Reading a minibinder's interface with a bacterial CHRD domain protein

The target is a bacterial protein containing a CHRD domain, and the binder is a helical miniprotein of 78 residues.

Target sequence: MRQSRMYSGVIALALGTLLSTAGPAMAAENFGAHLNGGQETNPSTISTNGTGFLFATLNDAENAINYTLVYFDLQSPATVAHIHLGAPGVTGGVIAPLCGQGTAPACPASGAFLNGTIVASDVLAVQGIAAGDFAALVRAMRSGLTYANVHNVLFPSGEIRGQILQ

Starting binder: MEKLLQVVQNMKLSDADKAKIKKYIKEIFASYKKGEKPTPANLEKLDFIFKVALGSDSVTHRDMLAFMKEFQKVADEQ

Folding the sequences together gives this model.
């Protein structure tokens, strides 16, 4: 009931609260990723005008990441987006969904904004990380070992990718 | 608001794009209230801002982080 009708409402809430932290006391721990075809690695760089940005904020309790994902000019409508565990230039497995999978919002077509929240139950088992291990996700993000990736029918392995950095 | 507009001014974009982005930021926040849906007109202004910034090779990771941080601060003050 609350999942599939959230596109416009999610964008509205995101704009109004765009990456708000839970409290006023701390500067949020912020992460960002510029996504483009040049960073794709599976199997190769994608020549595309597609571009995107992930902005993600870890709350003070270190038990939730709030994010905004934007993307434009994709060659095919987005079907799913993820955070992957992989060093720069390395293909890695999925550690958490951003859209189109699990409890994450549906992926809007290109030219869209979406927000979501990642909590422990969204963390998938991958490459030595146990399902639900939110602290391991945070450590990987802090170490620059994660990337955002947007997939579609034309590029099932991803059209645009960006390393998540502080 | 002043810091947000300064972040835009410091981006490596054309003067025309900077001016239009700054204009749209002011228009969005003139009518925006925290917790309310943006109008369709304000959504179009946001689309322009992000498409211009994300479509530019010269706008850096640090610029976008600074922009999103300051944008969030202004939004939270509404």

The site is a face of the target's strands, bearing the aromatic side chains F31, F53, F55, F72 and F113, with loop residues such as D73 and L165 at its edges. The binder meets it mainly with helices 3 and 4. All structures and outcomes here are computed by a model, not measured in an assay. Each mutant is built on, and compared with, the best design so far, called the current lead.

What happens with A to E at position 19 in helix 2, P to F at loop position 38 and V to A at position 74 in helix 4? Predicted binding is greatly reduced, and the model cannot place the binder reliably. None of the original residues holds steadily to the target, so contacts do not explain the loss.

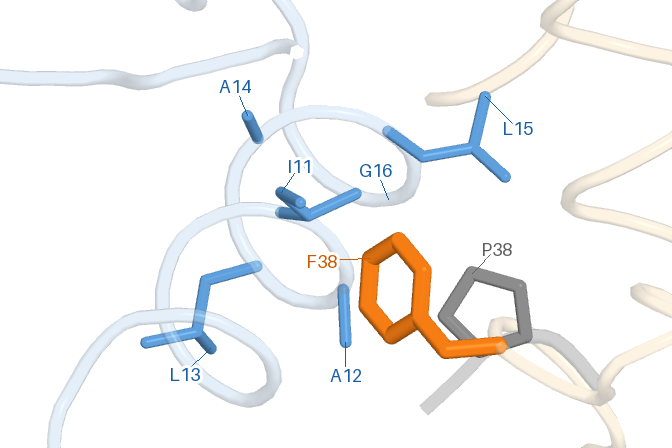
P to F at position 38 near target I11 to G16, with the old side chain gray, the new one orange and the target blue. These views use one predicted model apiece and draw its polar contacts as dashes; only those that persist from model to model count as bonds in the text.

How does the binder fare with F to S at position 50, L to Q at 54 and M to R at 68? It is a far poorer predicted binder, with no dependable docking. The old residues cover target V70, F72 and F113 (from position 50), G52, F53 and F72 (from 54), and F55 (from 68). Polar replacements probably leave this greasy surface without a partner.

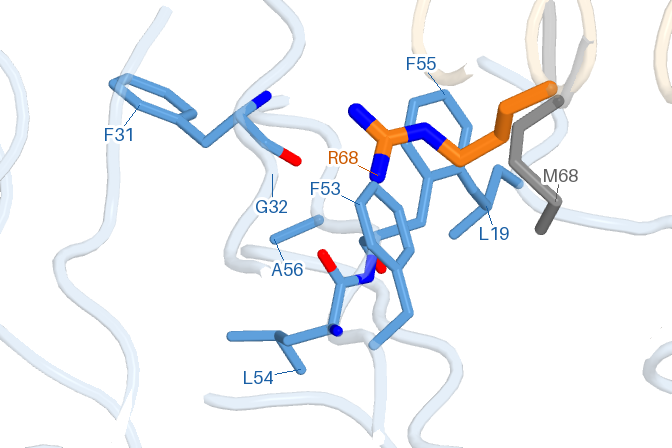
M to R at position 68 near target F31, F53 and F55.

What follows from E to N at position 36, K to R at 37 and L to F at 65? The predicted effect is strongly negative, and the binder's placement becomes uncertain. The two loop positions have little to do with the target, whereas binder L65 in helix 4 rests on target F31 and F55. A rigid ring may fit badly there, though that swap is not tested alone.

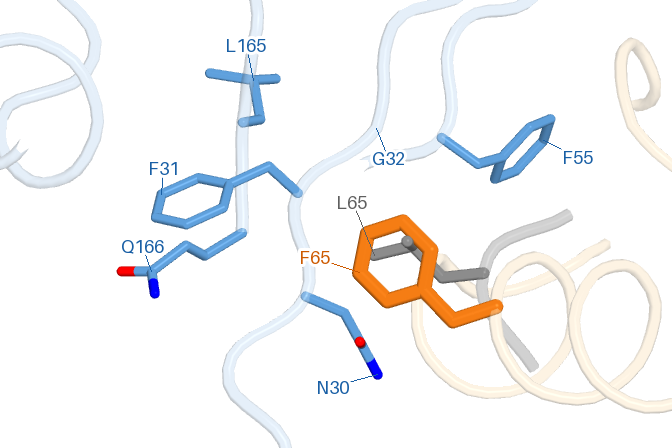
L to F at position 65 near target F31, F55 and L165.

What about F to Y at position 50, V to P at 59 and Q to N at 72? The mutant is predicted to impair binding severely, and no reliable complex emerges. Tyrosine adds a hydroxyl to the ring lying against target V70, F72 and F113, where burying it could be costly. Binder V59 and Q72 have little contact to lose, but proline could also distort the loop before helix 4.

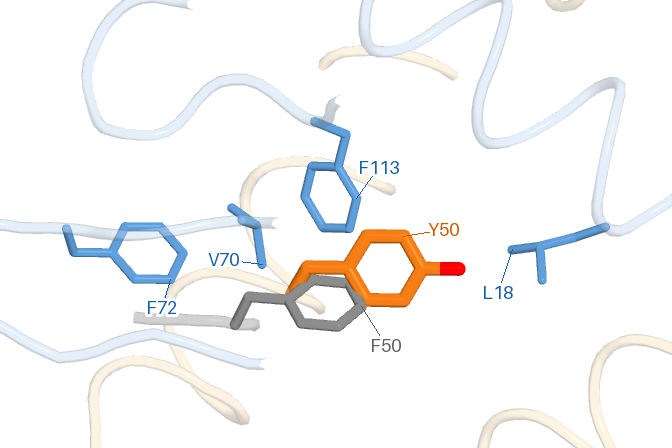
F to Y at position 50 near target V70, F72 and F113.

How do K to L at position 51, L to R at 65 and D to F at 76 play out? Predicted binding falls sharply, leaving the arrangement unresolved. Leucine cannot keep binder K51's salt bridge to target D73, nor phenylalanine binder D76's hydrogen bond to target S20. Arginine also brings a charge toward target F31 and F55, so any of these swaps could be responsible.

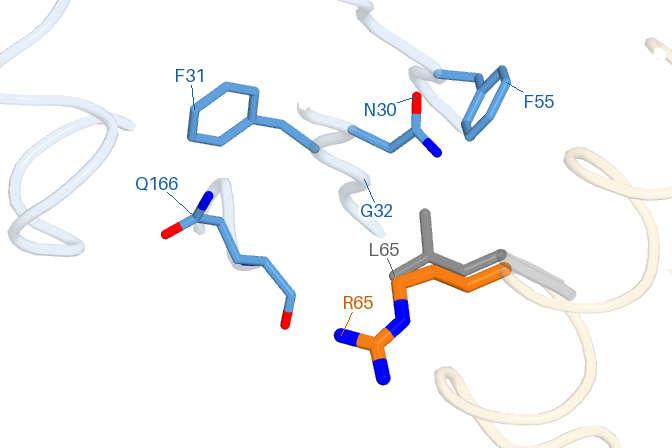
L to R at position 65 near target F31 and F55.

What comes of Q to E at position 9, P to F at 38 and D to R at 47? Predicted binding is improved, and this mutant becomes the current lead. In helix 3, binder D47 only grazes target F72, while R47 lies against it and forms a salt bridge with target D73, putting a positive charge near that acid. Binder F38 reaches target F113, and E9 makes no lasting contact.

The binder also shifts: its K51 gains contact with target T51 and a hydrogen bond to the target N49 backbone, and its K69 meets target F55. The credit cannot be divided, but F38 was also in the first mutant, so it evidently does not doom a design by itself.

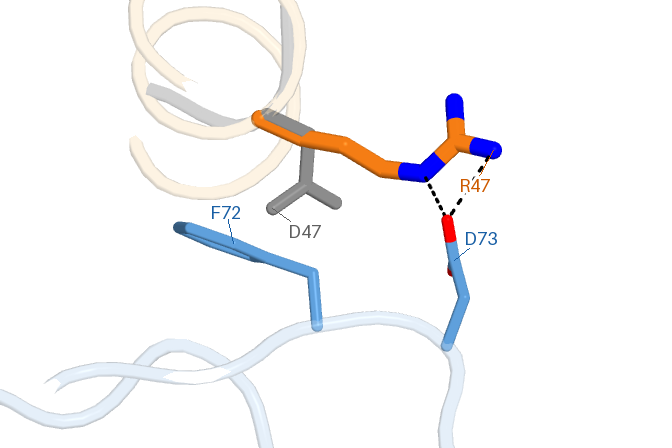
D to R at position 47 near target F72 and D73.

What is the effect of L to M at position 43, R to H at 47 and F to Q at 71? The swaps are predicted to weaken binding greatly, and the model settles on no trustworthy placement. Binder L43 only brushes target G111. Likelier causes are that short, mostly neutral histidine cannot replace the salt bridge to target D73, and that glutamine removes a ring from target F113.

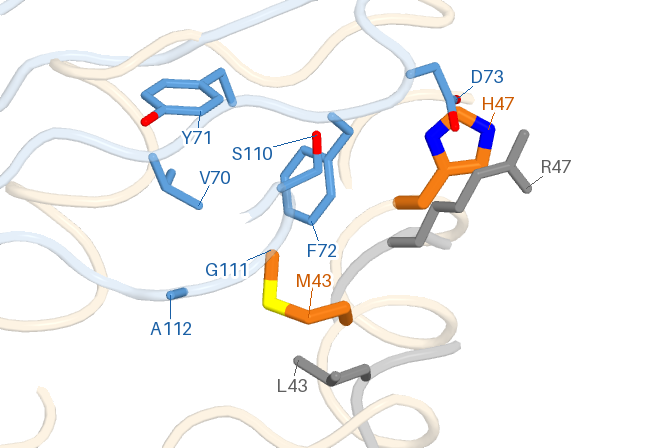
L to M at position 43 and R to H at 47 near target F72, D73 and G111.

Where do R to N at position 47, F to W at 50 and H to V at 61 leave the design? It is a much poorer predicted binder. Binder N47 trades the salt bridge to target D73 for a hydrogen bond to the target G111 backbone. Binder V61 still touches target L165 but loses histidine's hydrogen bond to its backbone. Binder W50 keeps the old ring's partners, yet the binder moves and its F38 leaves target F113, perhaps because of the added bulk.

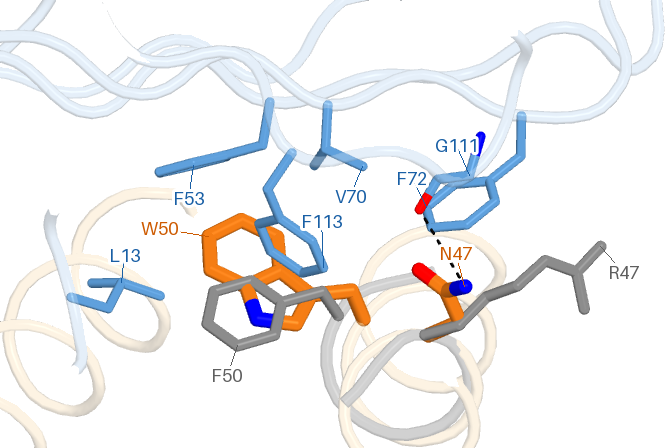
F to W at position 50 and R to N at 47 near target V70, F72, G111 and F113.

What results from G to M at position 55, H to W at 61 and M to V at 64? Predicted binding is reduced. Binder M55 reaches target H34, while W61 spreads over target A33, H34 and F53 and moves its backbone hydrogen bond from target L165 to Q166. However, the shorter V64 gives up target G32 and A33, and binder K51 loses target N49 and T51. The new packing apparently does not repay the losses.

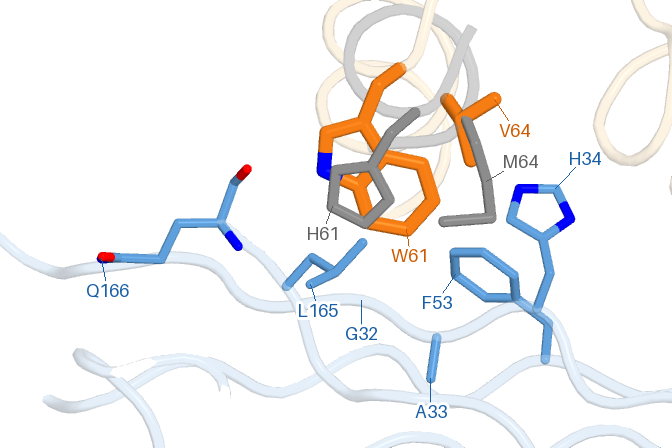
H to W at position 61 and M to V at 64 near target G32, H34, F53 and L165.

How does the design respond to F to L at position 50, K to F at 69 and F to L at 71? The predicted effect is negative. Binder L50 keeps the same neighbors, but F69 only skims target F55. The binder shifts, and both its positions 38 and 71 lose target F113. Uncovering that ring plausibly contributes.

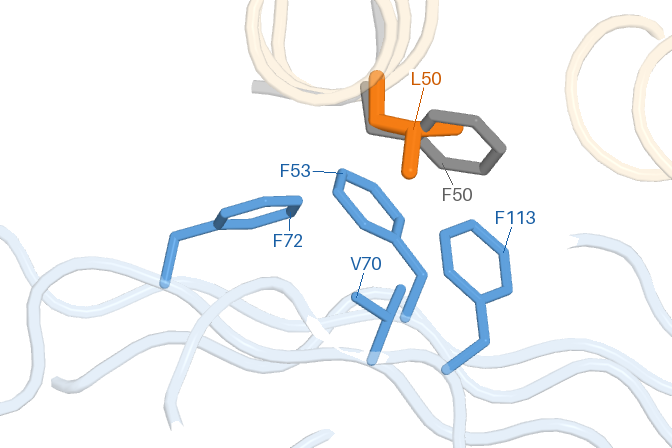
F to L at position 50 near target F53, V70, F72 and F113.

What do T to S at position 39, L to Q at 65 and D to E at 76 do? Predicted binding is greatly improved, and all three swaps pass into the current lead. Binder Q65 keeps leucine's contact with target F31 and F55, exchanges target Q166 for G32, and adds a hydrogen bond to the target L165 backbone. Glutamine seems suited to this edge, since its stem can pack while its amide bonds. Positions 39 and 76 make no steady contact, so Q65 is the likeliest cause, though unproven.

Elsewhere, binder L54 gains target H34 and G52 and binder M68 gains target F53, while binder F50 leaves target F53 and binder M64 leaves target G32 and A33.

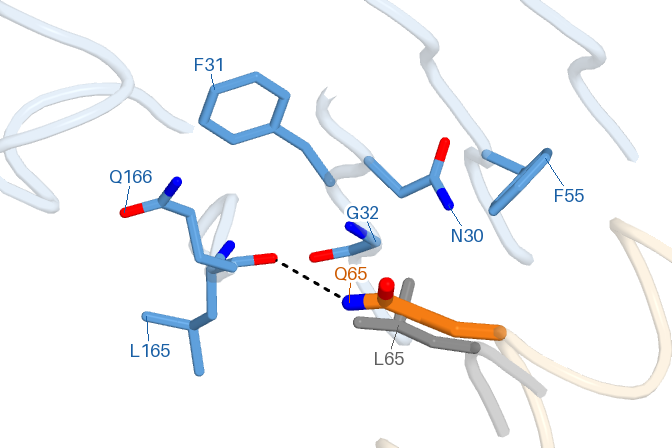
L to Q at position 65 near target F31, G32, F55 and L165.

What happens with L to S at position 46 and M to L at both 64 and 68? This is a far poorer predicted binder, with no convincing docked structure. Serine removes hydrophobic cover from target F113. Branched leucine may also lack the reach of binder M64, which touches target F53, and M68, which spans target F53, F55, T68 and F113.

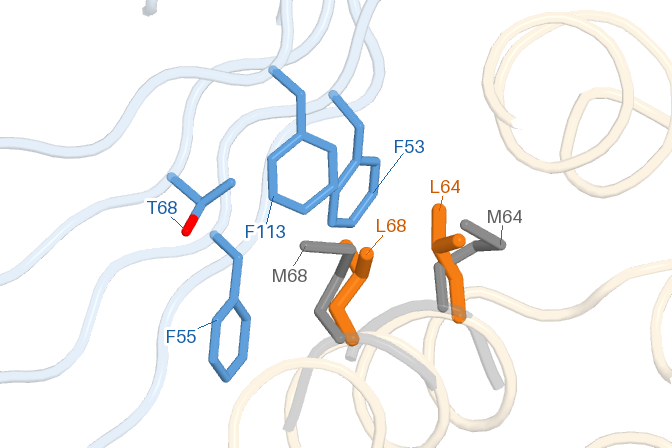
M to L at positions 64 and 68 near target F53, F55, T68 and F113.

What about F to Y at position 38, R to A at 47 and M to A at 64? Predicted binding is greatly reduced. Binder Y38 still meets target F113 and A64 still meets target F53, but A47 retains only target F72, losing the salt bridge to D73. Binder K51 also loses its bond to target N49, and binder L54 slips off target H34 and G52. The missing arginine is a plausible cause, though not an isolated one.

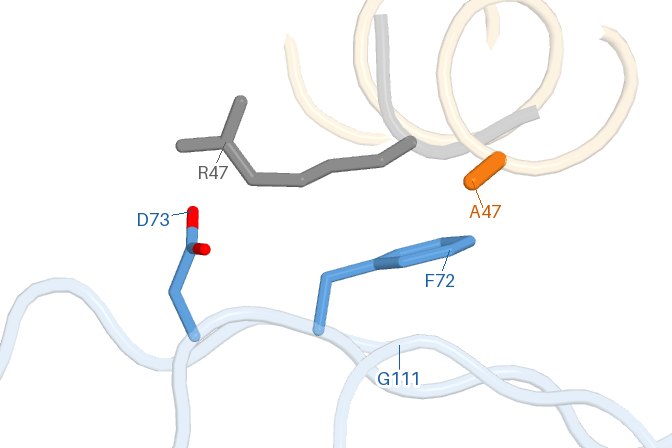
R to A at position 47 near target F72 and D73.

How do K to R at position 51, L to D at 54 and M to Q at 68 turn out? The predicted effect is strongly negative. Binder R51 keeps the salt bridge to target D73 but not the bond to target N49. Binder D54 and Q68 abandon their packing around target F53 and hydrogen bond to target T51 and the G32 backbone, respectively. The binder shifts, and its H61 loses its bonds to target L165 and Q166. New hydrogen bonds seem a poor trade for central hydrophobic packing.

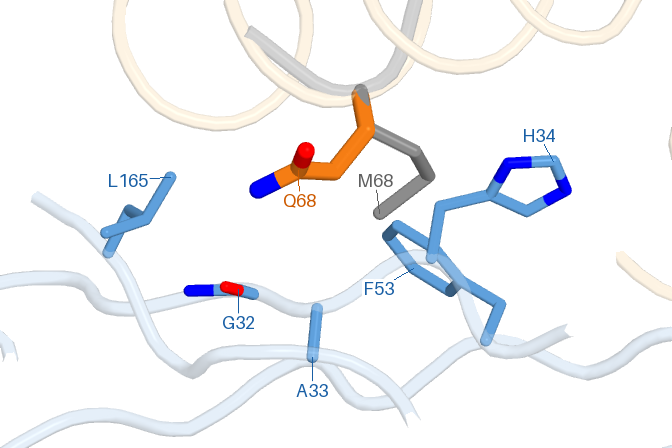
M to Q at position 68 near target G32, A33 and F53.

What follows from F to M at position 50, K to A at 51 and M to R at 68? The swaps are predicted to impair binding badly, and the binder's position is left in doubt. They take a ring from target V70, F72 and F113, remove lysine's bonds to target N49 and D73, and bring a charge toward target F53 and F55. Each could do harm.

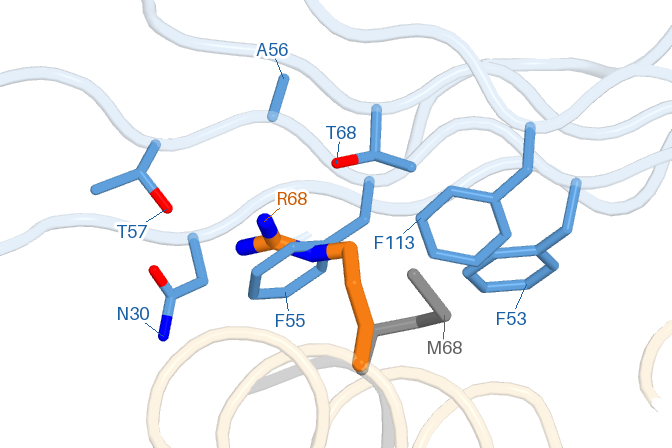
M to R at position 68 near target F53, F55, T68 and F113.

How does the binder do with L to F at position 46, L to I at 54 and M to A at 64? Predicted binding is reduced. Binder F46 extends from target F113 onto V70 and F72, while binder F50 leaves F113 for target T51 and G52, suggesting that the larger residue displaces its neighbor. Binder I54 keeps target F53 but loses H34 and G52, and A64 still touches F53.

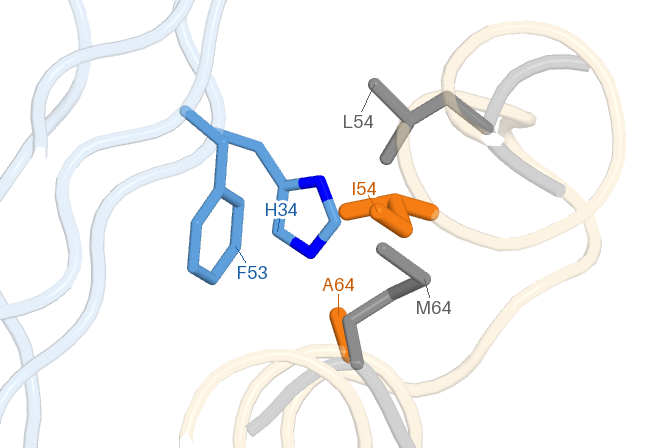
L to I at position 54 and M to A at 64 near target H34 and F53.

What comes of R to F at position 47, L to M at 54 and M to D at 68? The mutant is predicted to weaken binding greatly, and no credible complex forms. Phenylalanine cannot pair with target D73, and aspartate puts a short, charged side chain where methionine lay among target aromatics. These likely matter more than the conservative swap beside target H34, G52 and F53.

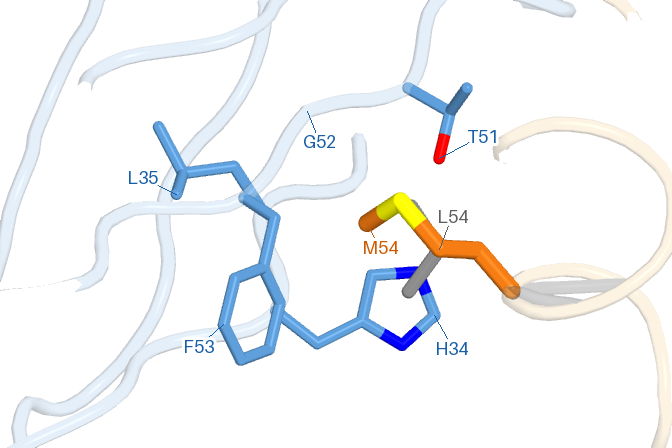
L to M at position 54 near target H34, G52 and F53.

The best design overall is a far better predicted binder than the start, with a confidently modelled interface. It carries E9, F38, S39, R47, Q65 and E76.

Final binder: MEKLLQVVENMKLSDADKAKIKKYIKEIFASYKKGEKFSPANLEKLRFIFKVALGSDSVTHRDMQAFMKEFQKVAEEQ

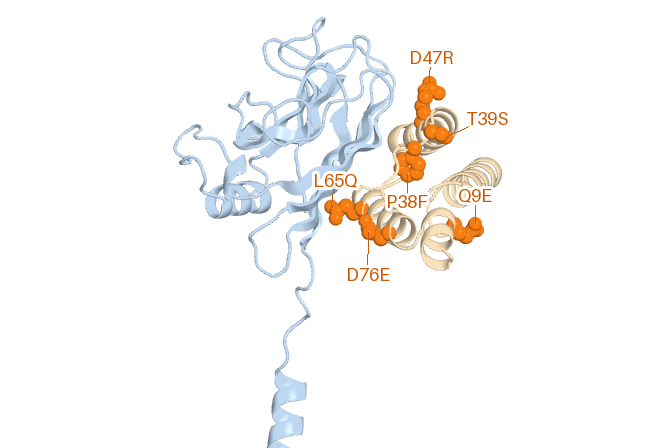
The whole final complex, with the target pale blue, the binder pale orange and side chains that differ from the start as orange spheres.

For this target, the predictions favor a hydrophobic center with polar anchors at its edges. Binder F50 covers target V70, F72 and F113, with binder F38, L46 and F71 also gathering on F113. Binder L54, M64 and M68 cover target F53, with the flexible M68 reaching F55 too. At one edge, long positive side chains, binder R47 and K51, pair with target D73. At the other, binder H61 and Q65 donate hydrogen bonds to the target backbone around L165.

The predictions disfavor polar or charged residues at binder positions 46, 50, 54 and 68, and loss of the positive charge at 47 or 51. Even conservative hydrophobic replacements in the center appear only in poorer predicted binders. Because every mutant combines swaps, these preferences are inferences from the overall pattern.